# Side-chain changes in a helical minibinder against a Hymenobacter protein

A phenylalanine in a surface loop of the target offers an aromatic ring for a binder's helices to gather around. The target is a carboxypeptidase regulatory-like domain-containing protein from Hymenobacter, possibly a single domain of it, and the binder is a 79-residue minibinder. All structures and binding effects described here are computational predictions, not measurements.

Target sequence: MLLSVAGFVSCNSERVTSSPSSLRGQEEVRFRAAPGSAPVLVGRVQVVDEAGRFPVAKALVSIDGQAHYTDAFGAYRVPVAPGKHQVVVEHTGMRPARTTVKVEPGDSVQVTFYLRHND

Starting binder: SSAAEPQRVLDILADVHNDFLLFGGISEQNWAKIEAVFRQFPQYRDAFLEAVERGDKDRFAEVLKPILKRYKEALRQAQ

Folding the sequences together gives this model.
């Protein structure tokens, strides 16, 4: 059907910016999990340099020690249980990032990581 | 600035991709943004609409990849 159908189903989200220097570290946004769906950790991995912000494909996103990889858009989407999750992001030639993300029951979290190249 | 335009398009692609991943569709706000991109690249519009309508994740990614590559290159060269 038409794209306006997606707009018919309202999405509730509450944006939480974890750092004013969003070009370093990570940015976190919480939102309501879809009815009947498990919570997800979703987001993007970008590298920041003097030219701008670029998606990082095939970045390793380890969630509680389980490996996942970003797609061509630098995106990942992983179903998770409620609770605290350790997230480690790595890619060849870039400084790794890590954070702990708390997922509330009934909610999901979008986390975007901003990596830097090694010196 | 010449770097602002390529970065803005990359951000639009990311937002549209995120809508598709999360909701299986594209919000009216993000649709309006990507429509502006398709005015410059009309050859991708019909394939994009079909991929979204069918929920075809692989085709969605394939349709947007050439635009993604072009603007990644443009952003690099705006340096």
């Amino acid at each position: 059907m038409l794209l306006s159908v997606a707009g018919f189903v309202s999405c509730n989200s509450e944006r939480v910016t974890s750092s004013p220097s969003s070009l370093r570290g990570q940015e976190e946004v919480r939102f309501r999990a879809a009815p009947g769906s498990a919570p997800v950790l979703v987001g993007r991995v970008q590298v920041v340099d003097e030219a701008g912000r670029f998606p990082v494909a095939k970045a390793l996103v380890s969630i509680d020690g389980q490996a996942h990889y970003t797609d061509a858009f630098g995106a990942y989407r992983v179903p998770v249980a409620p609770g605290k999750h350790q997230v480690v992001v790595e890619h060849t030639g870039m400084r790794p990032a890590r954070t702990t993300v708390k997922v509330e029951p009934g909610d999901s979290v979008q986390v975007t990581f901003y990596l830097r190249h090694n010196d | 600035s010449s770097a602002a335009e390529p970065q803005r398009v990359l951000d639009i692609l990311a937002d549209v991709h995120n809508d598709f991943l999360l909701f299986g569709g594209i919000s009216e706000q993000n649709w309006a943004k990507i429509e502006a991109v398709f005015r410059q690249f009309p050859q991708y519009r019909d394939a994009f609409l079909e991929a979204v309508e069918r929920g075809d994740k692989d085709r969605f990614a394939e349709v947007l990849k050439p635009i993604l590559k072009r603007y990644k290159e443009a952003l690099r060269q705006a340096q």

The ring belongs to target F73, and at the start it is met by binder H17 in helix 1 and by L64 and L68 in helix 4. Helix 1 also runs past target R53, R44, Q110, V42 and F31, while helix 4 continues toward target P55, F54 and A51. Every change is in the binder. Each mutant is built on and compared with the working design, meaning the best design so far.

## 1. F23V+G25I

F23V+G25I, when placed in the starting design, leaves predicted binding about where it was. In helix 1, binder F23 rests against target C11, whereas the smaller valine only grazes target V9. Loop position 25 makes no lasting contact as either residue, and binder L68 gains a contact with target A72. The ring at 23 appears dispensable, but neither change is kept.

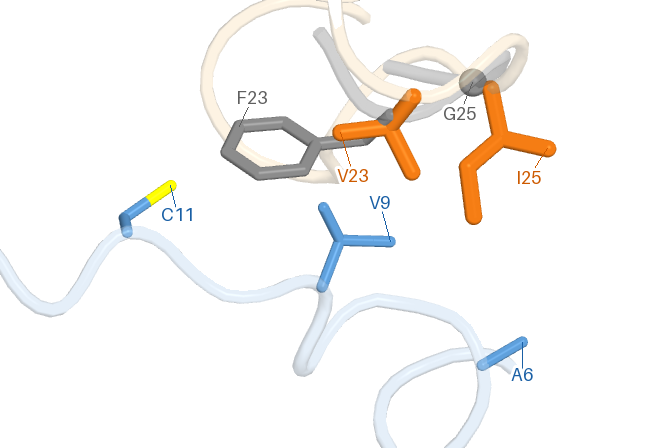
F23V+G25I near target A6, V9 and C11, with old side chains in gray, new ones in orange and target residues in blue. Throughout, dashed lines are the polar contacts of just the one model drawn; the discussion ignores those that don't recur across predictions.

## 2. Q7W+E53M

The Q7W+E53M mutant is predicted to bind far worse and is discarded. Binder Q7, in helix 1, lies against target R53 and hydrogen-bonds to its backbone, while binder E53, in helix 3, has no stable partner on the target. The mutant cannot be placed reliably, so its contacts are unknown. Exchanging a slim amide for a bulky indole may disrupt the fit at target R53, although E53M could also be responsible.

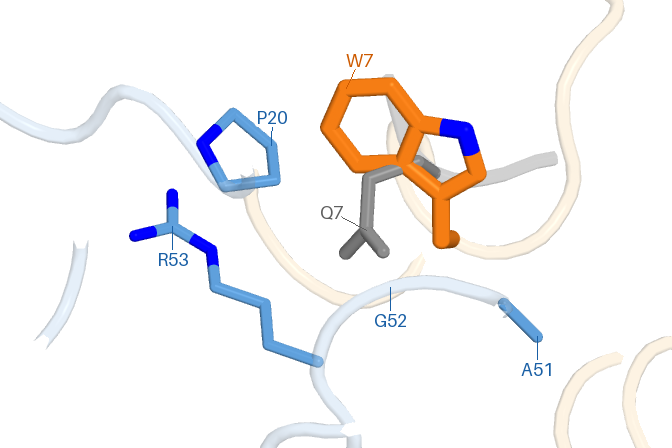
Q7W with target P20, A51, G52 and R53.

## 3. N18L+K65E

N18L+K65E is likely beneficial for binding, according to the model. At helix 1 position 18, a hydrogen bond to target Q110 gives way to nonpolar contact with the same residue. Position 65, in helix 4, brushes target A72 with either charge, and binder D15 gains a salt bridge to target R44. Leucine may be easier to bury here than a polar amide, but the two effects are not separated. This mutant becomes the working design.

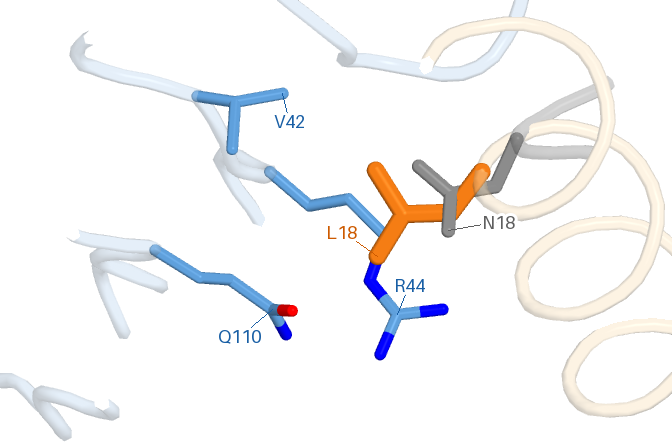
N18L with target V42, R44 and Q110.

## 4. D15E+L49S

Introducing D15E+L49S leaves computed binding essentially unchanged. Binder D15, in helix 1, forms the salt bridge to target R44, and the longer glutamate keeps the charge but only skims that arginine. Position 49, in helix 3, stays clear of the target. The bridge may contribute little, as is common for ion pairs exposed to water. The working design stands.

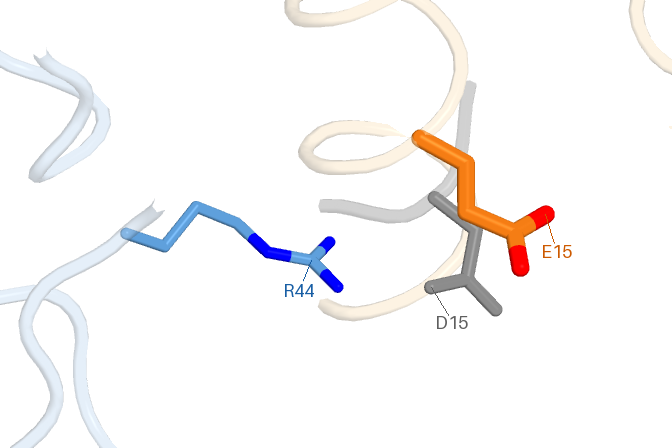
D15E beside target R44.

## 5. L18I+W31M

The L18I+W31M mutant is predicted to bind about as well as the working design and is not adopted. Binder L18 contacts target Q110, while the β-branched isoleucine settles against target G43 and R44, and the backbone hydrogen bond from binder A14 to target R44 disappears. In helix 2, methionine gives up the faint contact of binder W31 with target A6. Position 18 seems to accept more than one hydrophobic shape.

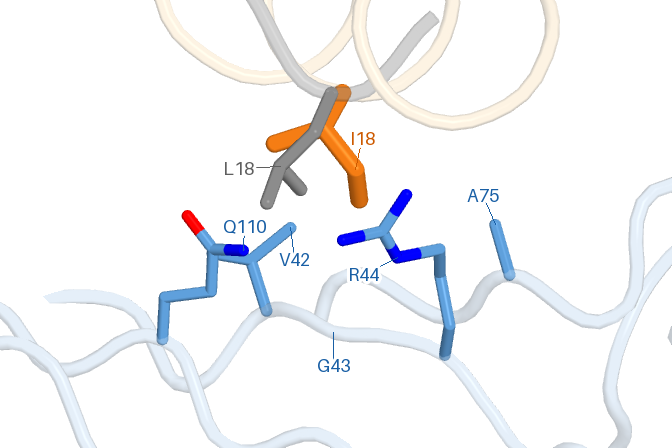
L18I with target V42, G43, R44, A75 and Q110.

## 6. L21Y+E53A

L21Y+E53A is predicted to be detrimental to binding and is rejected. Binder L21, in helix 1, lightly meets target A75 and R77, and tyrosine lies more fully against that arginine. Alanine at binder position 53 loses marginal contacts with target M1 and S4. These contacts do not explain the decline. Both mutants that replace binder E53 have fared worse, so the tyrosine cannot be singled out.

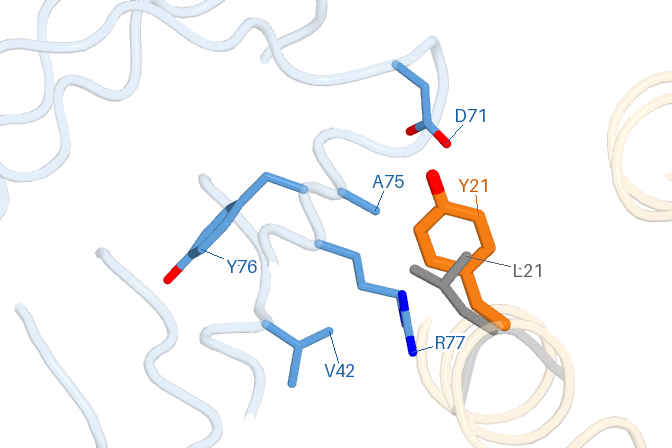
L21Y with target V42, D71, A75, Y76 and R77.

## 7. A14L+K72M

A14L+K72M shifts predicted binding favorably. In helix 1, leucine keeps the contact and backbone hydrogen bond that binder A14 makes with target R44, and it also reaches target P55 and F73. In helix 4, methionine retains the contact of binder K72 with target P55 and adds target F54. Both changes bring nonpolar side chains to a patch of rings, a plausible source of the gain, though their shares are unknown. Both are carried forward.

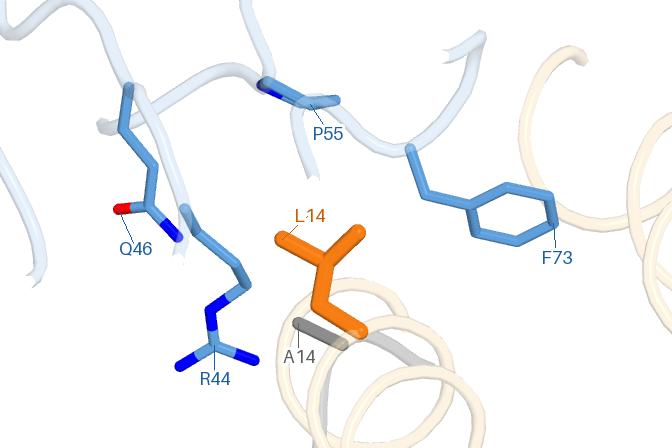
A14L with target R44, Q46, P55 and F73.

## 8. L22Q+Q79N

For the L22Q+Q79N mutant, the prediction is similar binding. Glutamine at helix 1 position 22 preserves leucine's contacts with target F31 and V42 and adds a hydrogen bond to target Q110. At the binder's C-terminus, asparagine stays against target A51 and bonds to its backbone. The new hydrogen bonds may merely replace those the amides would make with water. Neither change is retained.

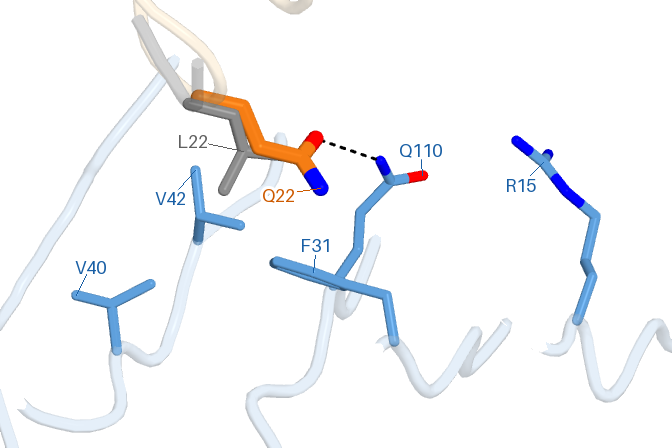
L22Q with target R15, F31, V40, V42 and Q110.

## 9. E28P+Q79N

E28P+Q79N is likely neutral for binding in the model. Position 28, in helix 2, does not engage the target as glutamate or proline. Binder N79 again adds a hydrogen bond to the backbone of target A51, again without benefit, perhaps because a mobile chain end makes a poor anchor. The working design is unchanged.

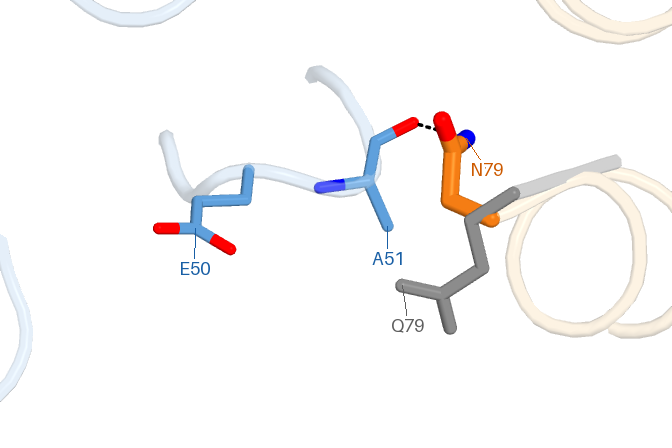
Q79N beside target E50 and A51.

## 10. L10I+R70D

Placed in the working design, L10I+R70D has little effect on predicted binding and is set aside. Binder L10, in helix 1, sits against target P55, whereas isoleucine only grazes target P55 and R53. Binder L68 gains contact with that proline, which may compensate. The charge reversal at position 70, in helix 4, involves no persistent target contact.

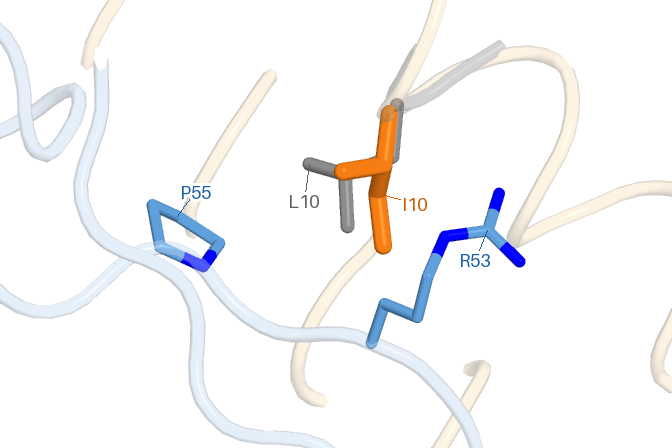
L10I with target R53 and P55.

## 11. D15N+L18F

The D15N+L18F mutant is expected to bind about the same and is not kept. Asparagine reduces the salt bridge with target R44 to a hydrogen bond. Phenylalanine covers target G43, R44 and Q110, as binder L18 now does, and extends to target V42. The binder shifts, however, and its L14 loses nonpolar contact with target R44. The larger ring seems to redistribute contact more than improve it.

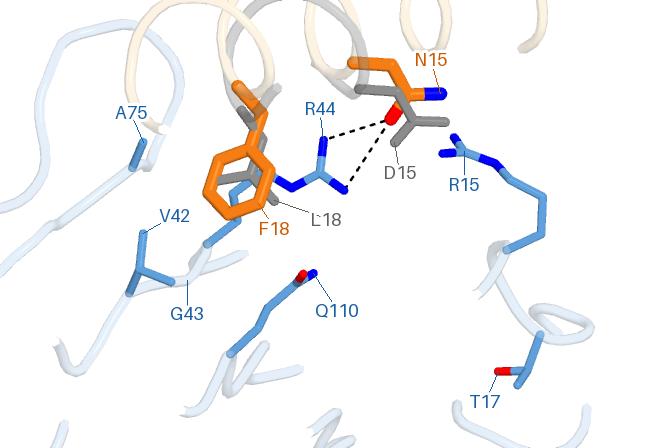
D15N+L18F with target V42, G43, R44 and Q110 among the surrounding residues.

## 12. L14G+F23P

L14G+F23P is predicted to be neutral for binding and is not adopted. Glycine gives up leucine's hold on target R44, P55 and F73, leaving only a faint contact with the arginine. Proline trades target S13 and F31 for A34. The binder repositions: its H17 and L18 gain contacts with target D71 and V42, respectively, and its L21 leaves target R77. This rearrangement may offset the losses, and it cautions against crediting A14L alone for the earlier gain.

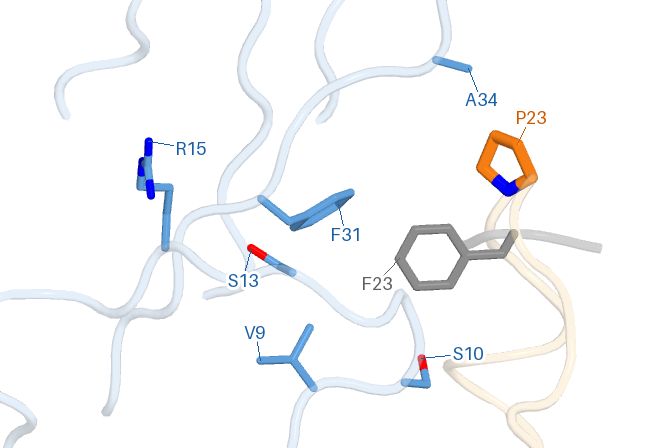
F23P with target V9, S10, S13, R15, F31 and A34.

## 13. S27L+A61K

S27L+A61K leaves modelled binding much as it was. Binder S27, in a loop, skims target F8 and C11, while leucine rests against target V5. In helix 4, lysine keeps the contact of binder A61 with target F73 and adds a salt bridge to target D71. The charges are complementary, but the cost of ordering a flexible lysine may cancel the benefit. The working design stands.

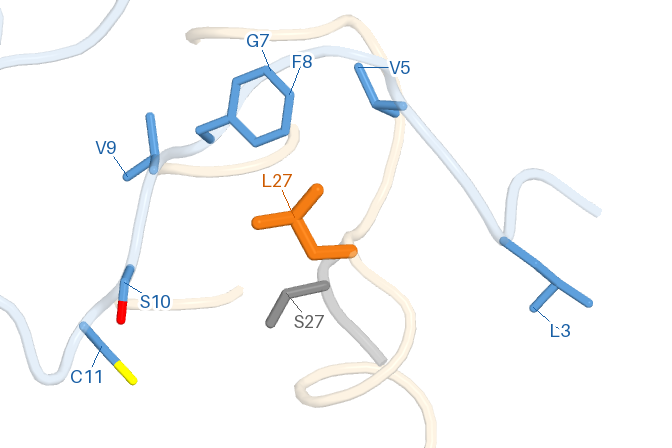
S27L near the target's N-terminal stretch, including V5, F8 and C11.

## 14. I26K+S27Y

The I26K+S27Y mutant is predicted to bind worse and is dropped. In the loop after helix 1, binder I26 brushes target F8 and S10, and binder S27 brushes target F8 and C11. Neither replacement keeps a lasting contact, the binder moves, and its F23 parts from target F31. The lost contacts alone scarcely explain the result. Because leucine is tolerated at 27, the new charge or the aromatic ring may be disturbing the loop.

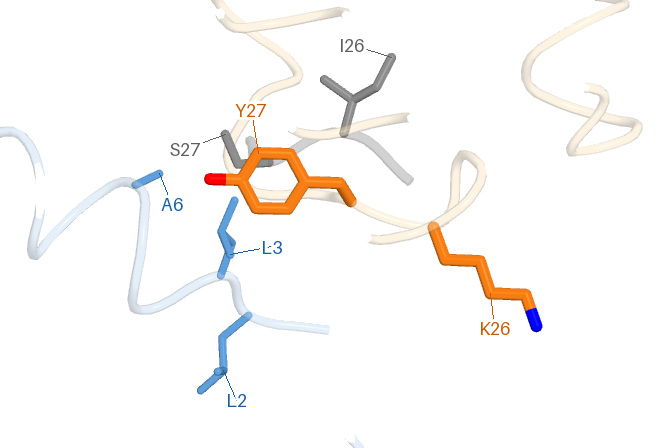
I26K+S27Y near target L2, L3 and A6, with the old binder laid onto the new pose.

## 15. L14V+D19S

L14V+D19S is likely neutral, as judged by computed binding. Valine still meets target R44 but lacks leucine's backbone hydrogen bond and its reach to target P55 and F73, and the binder shifts. Position 19, also in helix 1, has no steady partner before or after. Together with the glycine mutant, this suggests that the interface can adjust to a smaller residue at 14. The working design keeps L14 and D19.

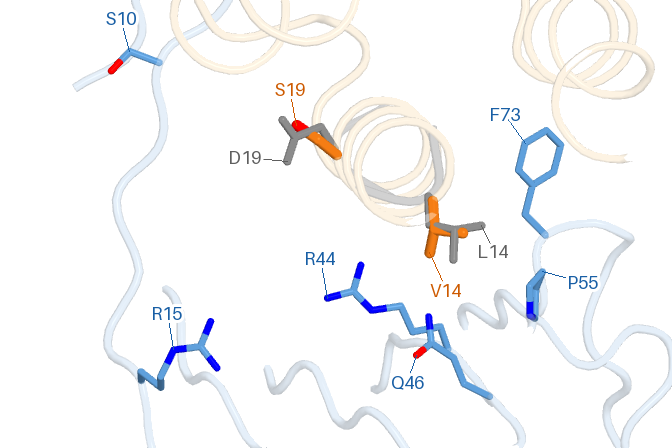
L14V+D19S with target S10, R15, R44, Q46, P55 and F73.

## 16. D15N+G25E

Adding D15N+G25E does not appreciably move predicted binding, and neither change is kept. Binder N15 again hydrogen-bonds to target R44 in place of the salt bridge. Glutamate at loop position 25 loses the glycine's glancing contact with target F8. A negative charge at 15 appears unnecessary.

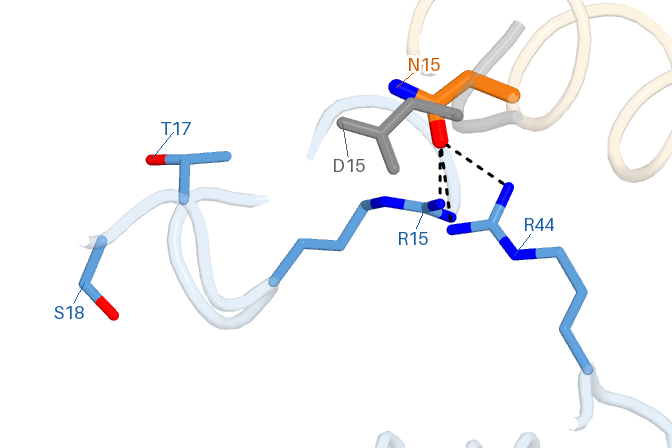
D15N with target R15, T17, S18 and R44.

## 17. L13H+L64I

The prediction for the L13H+L64I mutant is weaker binding. Binder L13, in helix 1, lightly touches target F73, and histidine does not. Isoleucine at helix 4 position 64 stays against that ring, but the binder shifts and its L75 loses target A51. A polar ring at 13 or β-branching at 64 might alter how the two helices sit together. The mutant is rejected.

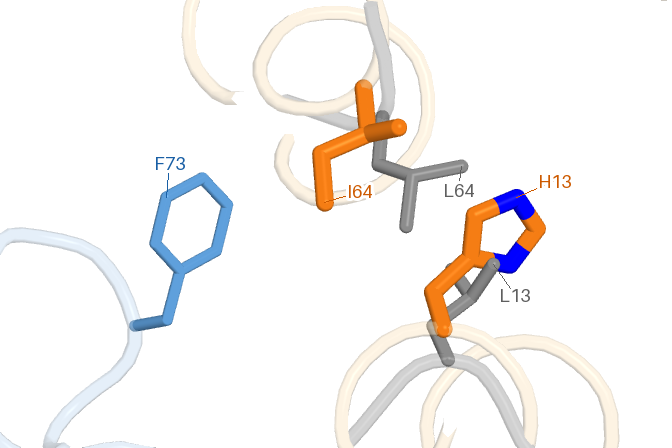
L13H+L64I beside target F73.

## 18. D15K+E28W

D15K+E28W is predicted to be neutral for binding. Lysine abolishes the salt bridge and only grazes target R44, tryptophan in helix 2 makes a marginal contact with target L2, and binder F23 loses target F31. That even a charge reversal is tolerated supports a minor role for position 15. The working design is retained.

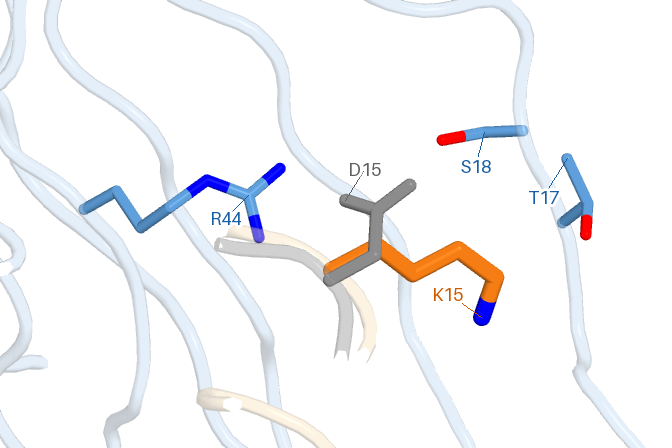
D15K with target T17, S18 and R44.

## 19. L13F+L21E

L13F+L21E shifts predicted binding unfavorably and is not carried forward. Phenylalanine at 13, like histidine, loses the light contact with target F73. Binder L21 now lies against target R77, whereas glutamate puts a negative charge near target D71, and binder H17 loses its hydrogen bond to that aspartate. Repulsion is a plausible contributor, though it cannot account for the earlier tyrosine mutant, and L13F may share the blame.

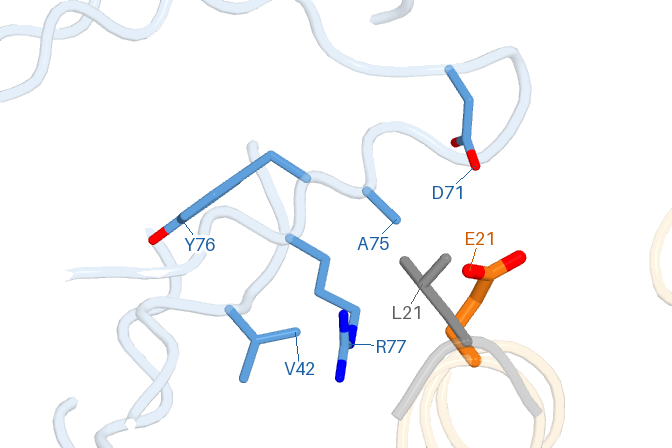
L21E with target V42, D71, A75, Y76 and R77.

## The final design

The best design is the one from mutant 7, carrying A14L+N18L+K65E+K72M. It is predicted to bind far better than the starting design, with a confidently modelled interface.

Final binder: SSAAEPQRVLDILLDVHLDFLLFGGISEQNWAKIEAVFRQFPQYRDAFLEAVERGDKDRFAEVLEPILKRYMEALRQAQ

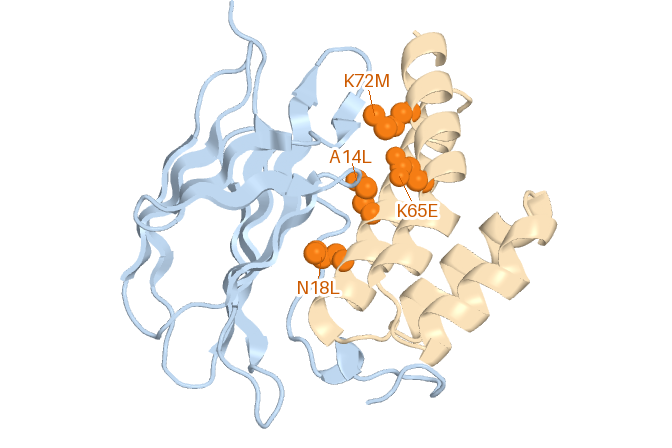
The final complex, with the target in pale blue, the binder in pale orange and side chains that differ from the start as orange spheres.

## What the predictions favor

The predictions favor nonpolar coverage of target F73, P55 and F54 by two helices. Binder L14, H17, A61, L64 and L68 surround the first ring, while L10, M72 and L75 extend the coverage over the other two. A hydrophobic residue at binder position 18 suits the strand surface near target G43, R44 and Q110, with leucine, isoleucine and phenylalanine performing alike. Both gains include a swap of a polar or charged interface residue for a nonpolar one, though neither is traced to a single change, and position 14 tolerates smaller residues.

The polar contacts to preserve are probably binder Q7 and D11 with target R53, and binder H17 with target D71, although D11 and H17 are never varied. The salt bridge from position 15 appears optional, and extra polar bonds from positions 22, 61 and 79 bring no predicted advantage.

The changes to avoid are tryptophan at binder position 7, rings at 13, tyrosine or an acid at 21, replacement of E53, and the I26K+S27Y loop. Each caution rests on paired changes, and L64I shares the same doubt. Overall, the predictions favor aliphatic side chains that fit the target's nonpolar surface over added bulk or additional polar bonds at its edge.